The target is the addiction module toxin RelE from a Verrucomicrobiota bacterium, possibly just one domain of it. All structures and binding effects described here are computed predictions, not measurements.

Target sequence: MWKTEPTSQWLKDLKWYEKKRPDELAAVLRNLKRYLGQLNAAPNPRAFMAGYIHAEPHGVFALDQKGGRPNLQETRLYVYPEEASKVLYLITIGNKDEQPADIQLSKDFADSLRIIS

Starting binder, 73 residues: MSRPERAARPFLLAILAKIRRLLRELREEGGANAEEIRRRLERFEREFKQFAKRTGNTRAFKIFKRLKKALKA

A model of the two together, with the target as the first chain:
């Protein structure tokens, strides 16, 4: 079974989103739960892709929500599934404008994990 | 609307996440697996010390040593 491991960045982002964007957070967390279920059912992280999953460099994935309701801001949760350990690292969450910085942070995080593994 | 400041040091973020994971595993698995988890922490410390020496990043290694000391207490 896959286990989640939040980073300190994720924990800080979570506190902010709980207060400022709770509906966006809830939608993203539903997709995280969905993704975990698919990981537990699949032979590897790349064995499935769905519309809410975006592959990013260095093995990072972004779990997207675009909101089915008016006024929901596009929000992506960046994760790194480490297959050898079956740990899903929760890196950061951000809006559309933050995607370049979030992708870079997540890519560098994944690179760093590979170095120290 | 921007969120609070993003972490500037992804390598430190990765180290702390790995440390938290290993410490959680030690608590959850108890005495039966504690020695195996301790061996993993010792291996991680050696690899991380070598990395810190190569890159000059000693702050992250100091943080690891403080957390390891807290685990032994």

The binder lies against the target mainly through its first helix. Binder R3 and R6 form salt bridges with acidic target residues, including D102. Binder P10, F11, L13, A14 and A17 cover a largely nonpolar stretch that includes target L105, F109, L113 and I116, while binder R21 and R24 reach the strand carrying target E5. From the second helix, binder F44 touches target I116.

Each variant edits the binder and is compared with the baseline, the best design so far.

Q: With A to K at position 14 and A to Y at position 17, would predicted binding be weaker or stronger?

A: Much weaker, most likely, so the baseline stays. Both alanines rest against target F109, and the variant has no reliable placement on the target. Large side chains may not fit here, though either edit could be responsible.

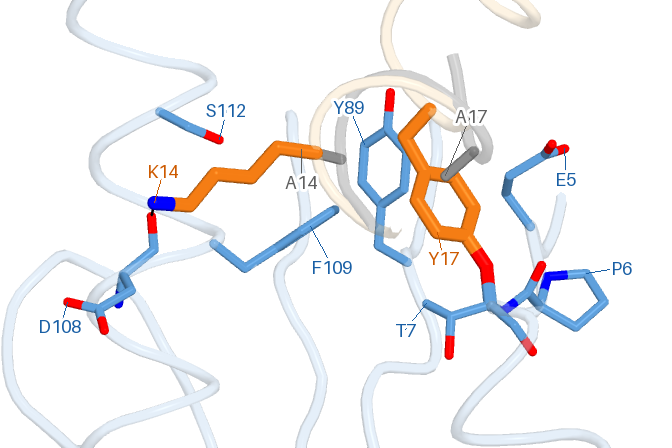
The edits A to K at position 14 and A to Y at position 17, near target Y89, F109 and S112, with old side chains gray, new ones orange and target residues blue. These views use one predicted model apiece and draw its polar contacts as dashes; the discussion ignores those that don't recur across predictions.

Q: Is it correct that R to Y at positions 6 and 21 outperforms the baseline?

A: No, predicted performance is on par, and neither edit is kept. Binder Y6 loses arginine's salt bridges to target E98 and D102. Binder Y21 still touches target E5 and V87 but loses the polar links to E82, S85 and Y89. Binder K18 picks up two of those partners, perhaps compensating.

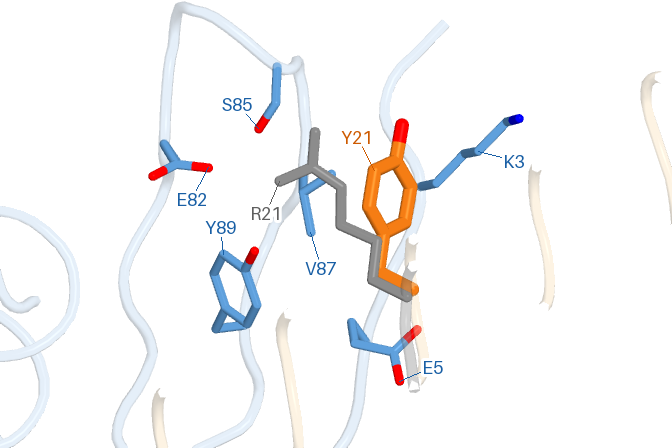
R to Y at position 21, near target E5, E82, V87 and Y89.

Q: Would P to V at position 4 and A to H at position 14 make the binder better?

A: Probably not; it looks far worse, and both are dropped. Binder P4 lay against target W16, and binder A14 against target F109, S112 and L113. The variant has no trustworthy pose. Both variants enlarging position 14 fare badly, suggesting crowding, although each carries another edit.

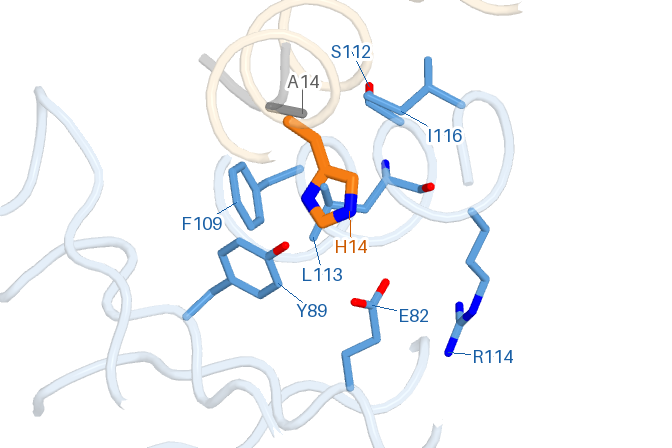
A to H at position 14, laid onto the earlier design's pose, near target F109, S112 and L113.

Q: Could you tell me whether R to Y at position 21 with E to L at position 28 improves predicted binding?

A: No, it is on a par, so the baseline stands. Binder Y21 again keeps its packing while binder K18 takes over target E82 and Y89. Loop position 28 only grazed target K3, so leucine has little to lose there.

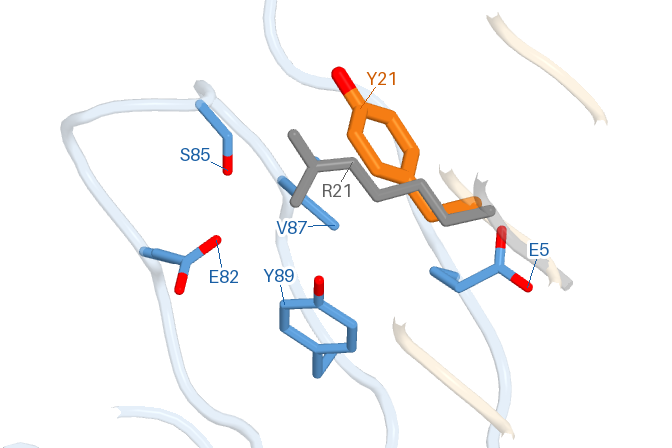
R to Y at position 21, near target E5, S85, V87 and Y89.

Q: Would ordering A to S at position 17 with E to F at position 47 give me a better binder?

A: No, an equivalent one is expected, and neither edit stays. Serine, nearly as small as alanine, preserves contact with target Y89 and F109. Binder E47 only brushed target I116, and phenylalanine finds no lasting partner.

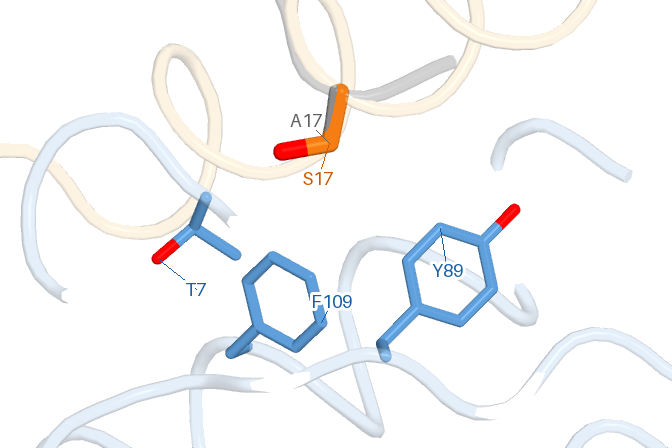
A to S at position 17, near target T7, Y89 and F109.

Q: A colleague asks whether R to Q at position 24 is predicted to bind more poorly. Is it?

A: No, computed binding is comparable, and the baseline is unchanged. Neutral glutamine loses the salt bridge to target E5, but binder R20 and R21 now pair with that residue. Neighboring arginines seem able to cover for one another.

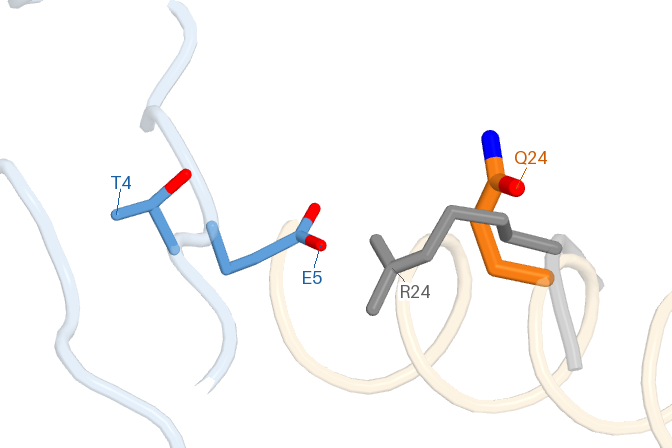
R to Q at position 24, near target T4 and E5.

Q: With P to A at position 10 and F to W at position 44, would predicted binding be weaker or stronger?

A: Stronger, most likely, and this becomes the baseline. Binder position 10 shifts from target L105 and D108 to D108 and F109, and alanine generally suits a helix better than proline. Binder W44 hydrogen-bonds to the backbone of target I116, which phenylalanine's ring cannot do. Either edit may explain the gain, which comes despite binder R3 losing several polar contacts.

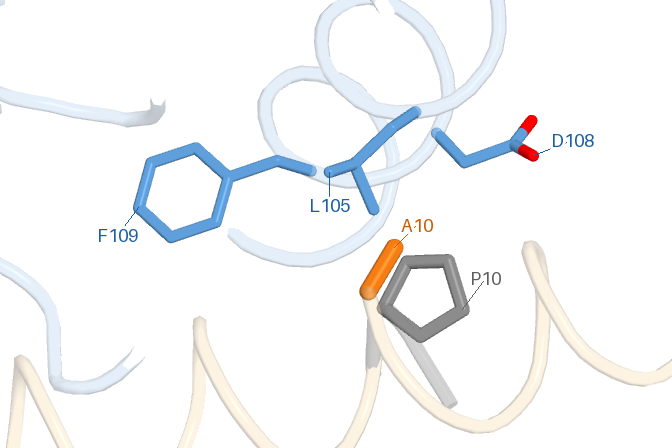
P to A at position 10, near target L105, D108 and F109.

Q: Is it correct that A to N at position 10 outperforms the baseline?

A: No, it is predicted to underperform by a wide margin, so alanine stays. This single edit replaces a methyl group lying against target D108 and F109, and leaves no dependable pose. The site accepted proline and alanine, so it probably needs something compact and nonpolar.

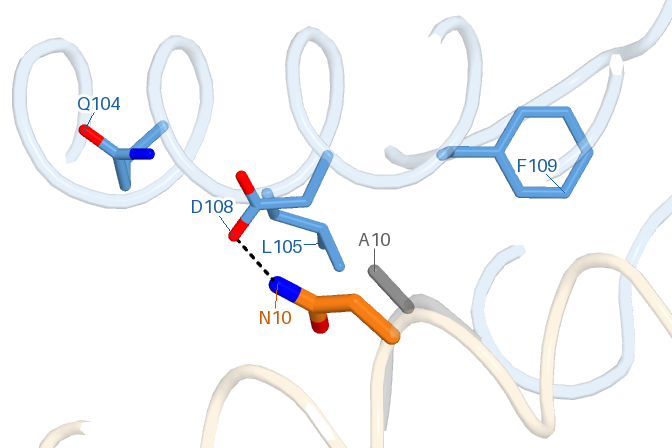
A to N at position 10, near target L105, D108 and F109.

Q: Would R to I at position 21 make the binder better?

A: Probably, yes, and the edit is carried forward. In this baseline, binder R21 merely leans on target E5, whereas isoleucine packs against E5, V87 and Y89. A branched nonpolar side chain seems to fit this surface well. Tyrosine, in the earlier variants, did not pack against Y89 and brought no gain.

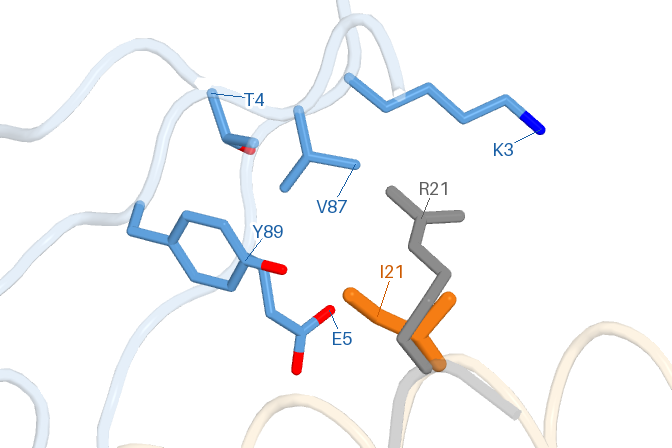
R to I at position 21, near target E5, V87 and Y89.

Q: Could you tell me whether L to I at position 23 with F to V at position 48 improves predicted binding?

A: Yes, it does, and both edits join the baseline. Neither position has lasting contact with the target, before or after. Binder L13 gains target L105 while other contacts lapse, so the interface offers no clear explanation. Altered packing within the binder is one possibility.

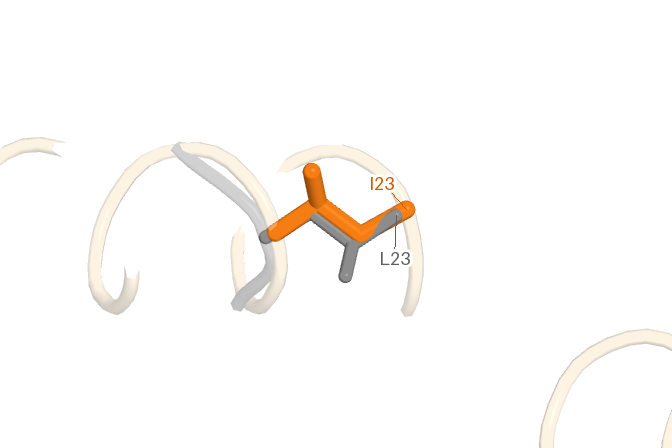
L to I at position 23, with no target residue close enough to draw.

Q: Would ordering F to L at position 11 with I to V at position 15 give me a better binder?

A: No, a worse one is expected, so the pair is set aside. Binder F11 covers target S112 and I116, while leucine keeps only S112, adding a backbone hydrogen bond. Binder V15 scarcely reaches target I116, where isoleucine packed. Shrinking both side chains may leave I116 poorly covered.

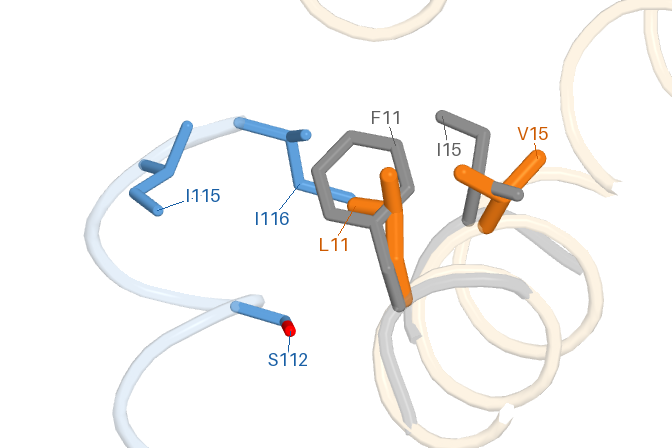
F to L at position 11 and I to V at position 15, near target S112, I115 and I116.

Q: My colleague wonders whether F to Y at position 11 with R to Y at position 20 lowers predicted binding. Does it?

A: Yes, sharply, and neither is kept. Binder Y11 retains target S112 and I116. Binder Y20, however, gives up arginine's salt bridge to target E5 and its hydrogen bond to the P6 backbone. That loss is a plausible cause, but the edits are not separated, and the second helix also loses contacts with the target's tail.

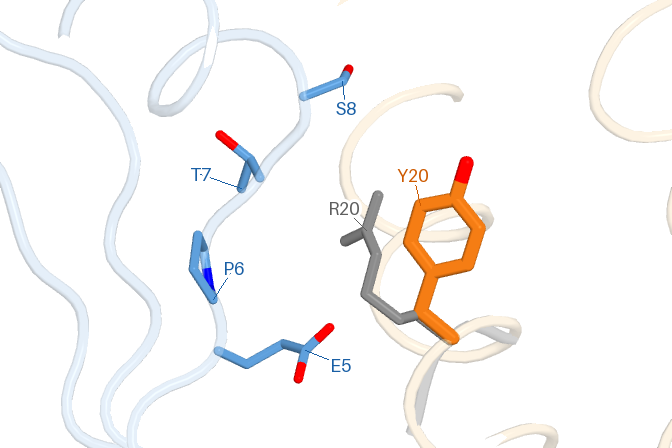
R to Y at position 20, near target E5, P6, T7 and S8.

Q: With L to F at position 16, would predicted binding be weaker or stronger?

A: Weaker, most likely, so leucine remains. Neither side chain touches the target consistently, and the contacts do not explain the decline. The ring may disturb the binder's own packing.

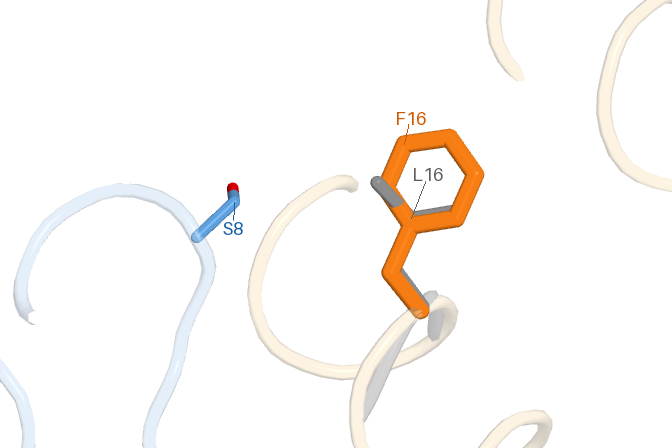
L to F at position 16, near target S8.

Q: Is it correct that R to L at position 9 with I to V at position 15 outperforms the baseline?

A: Yes, it is predicted to, and it becomes the baseline. Binder position 9 trades a hydrogen bond to target Q9 for nonpolar packing against target L105, which binder R6 now touches too. Binder V15 again only skims target I116. Leucine looks the likelier contributor, though it is not tested alone.

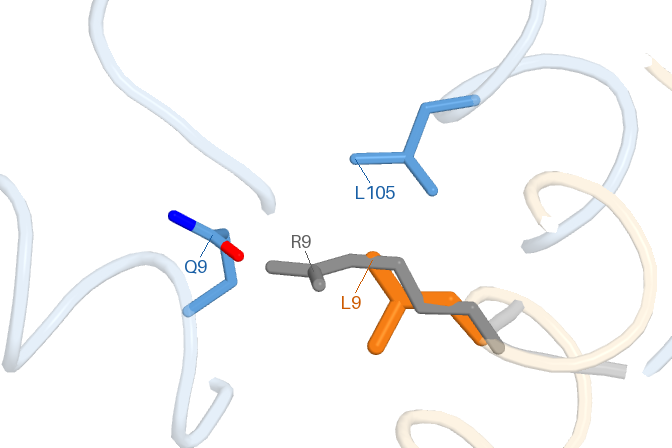
R to L at position 9, near target Q9 and L105.

Q: Would A to P at position 32, N to D at position 33 and K to R at position 62 make the binder better?

A: Probably, yes, and all three are kept. Positions 32 and 33 lie in a binder loop and 62 in its third helix, none in sustained contact with the target. Binder W44 gains a hydrogen bond to the target S117 backbone, while binder K18 loses its salt bridge to target E82. Proline might stiffen the loop, but the cause is unclear.

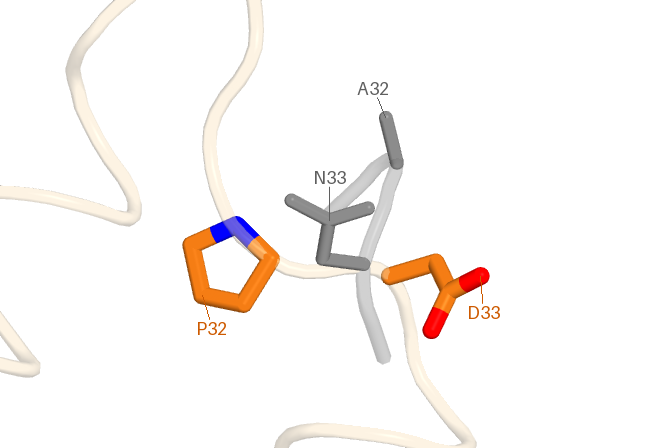
A to P at position 32 and N to D at position 33, with the old binder laid onto the new pose and no target residue close enough to draw.

Q: Could you tell me whether A to Y at position 7, L to Q at position 9 and E to N at position 47 improve predicted binding?

A: No, it is on a par, and the baseline holds. Binder Y7 deepens a faint contact with target D108. Binder N47 moves from packing against target I115 to hydrogen-bonding with the backbone of I115, I116 and S117. Binder positions 6 and 9 both let go of target L105, so gains and losses may cancel.

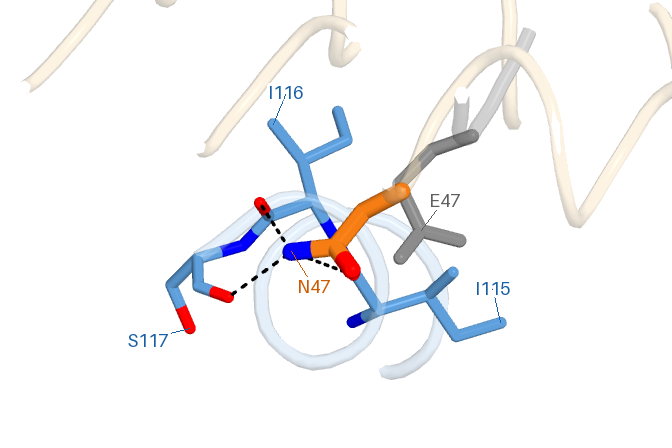
E to N at position 47, near target I115, I116 and S117.

Q: Would ordering F to L at position 11 with R to E at position 59 give me a better binder?

A: No, the prediction is a worse binder, and both are dropped. Binder L11 hardly reaches target S112 and I116, and binder V15 and W44 lose contacts with the target's tail. Position 59 stays off the interface. Both leucine variants decline, hinting that the ring matters, though neither isolates it.

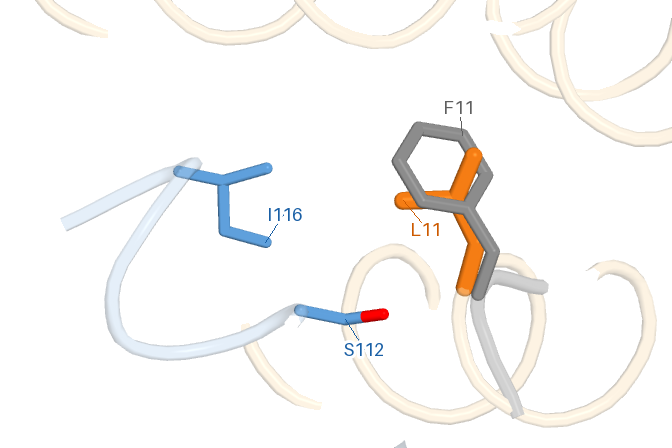
F to L at position 11, near target S112 and I116.

The best design overall comes from the variant that edits positions 32, 33 and 62. It is predicted to bind far better than the start, with a confidently modelled interface.

Final binder: MSRPERAALAFLLAVLAKIRILIRELREEGGPDAEEIRRRLERWEREVKQFAKRTGNTRAFRIFKRLKKALKA

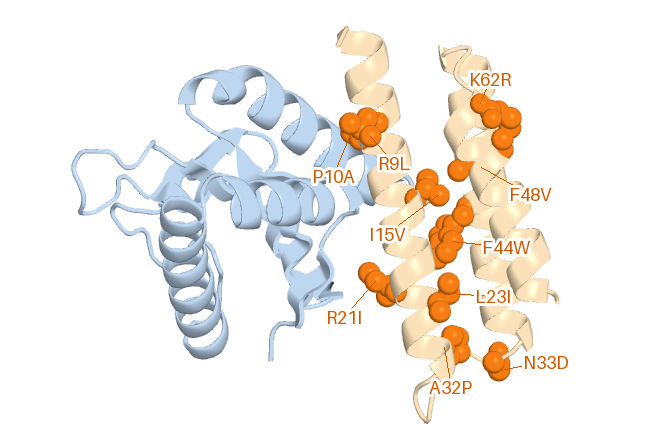
The whole final complex, with the target pale blue, the binder pale orange and side chains that differ from the start as orange spheres.

For this target, the predictions favor a helix with small residues facing target F109 and Y89: alanine at binder positions 10 and 14, and alanine or serine at 17. Around them, they favor nonpolar side chains. Binder L9 meets target L105, binder L13 spans target T7 to Q9 and F109, binder F11 covers target S112 and I116, and binder I21 packs against target E5 and Y89. Of these, only A10 and I21 are supported by single edits.

At the edges, the favored design pairs binder R20 with target E5, where the charge of binder R24 seems less important. Binder R43 and W44 donate hydrogen bonds to the backbone at the target's tail.

The predictions argue against asparagine at binder position 10 and phenylalanine at 16. Less directly, they discourage bulk at 14, a large ring at 17, and replacing F11 or R20. Edits away from the interface also deserve testing, since they can move predicted binding in either direction.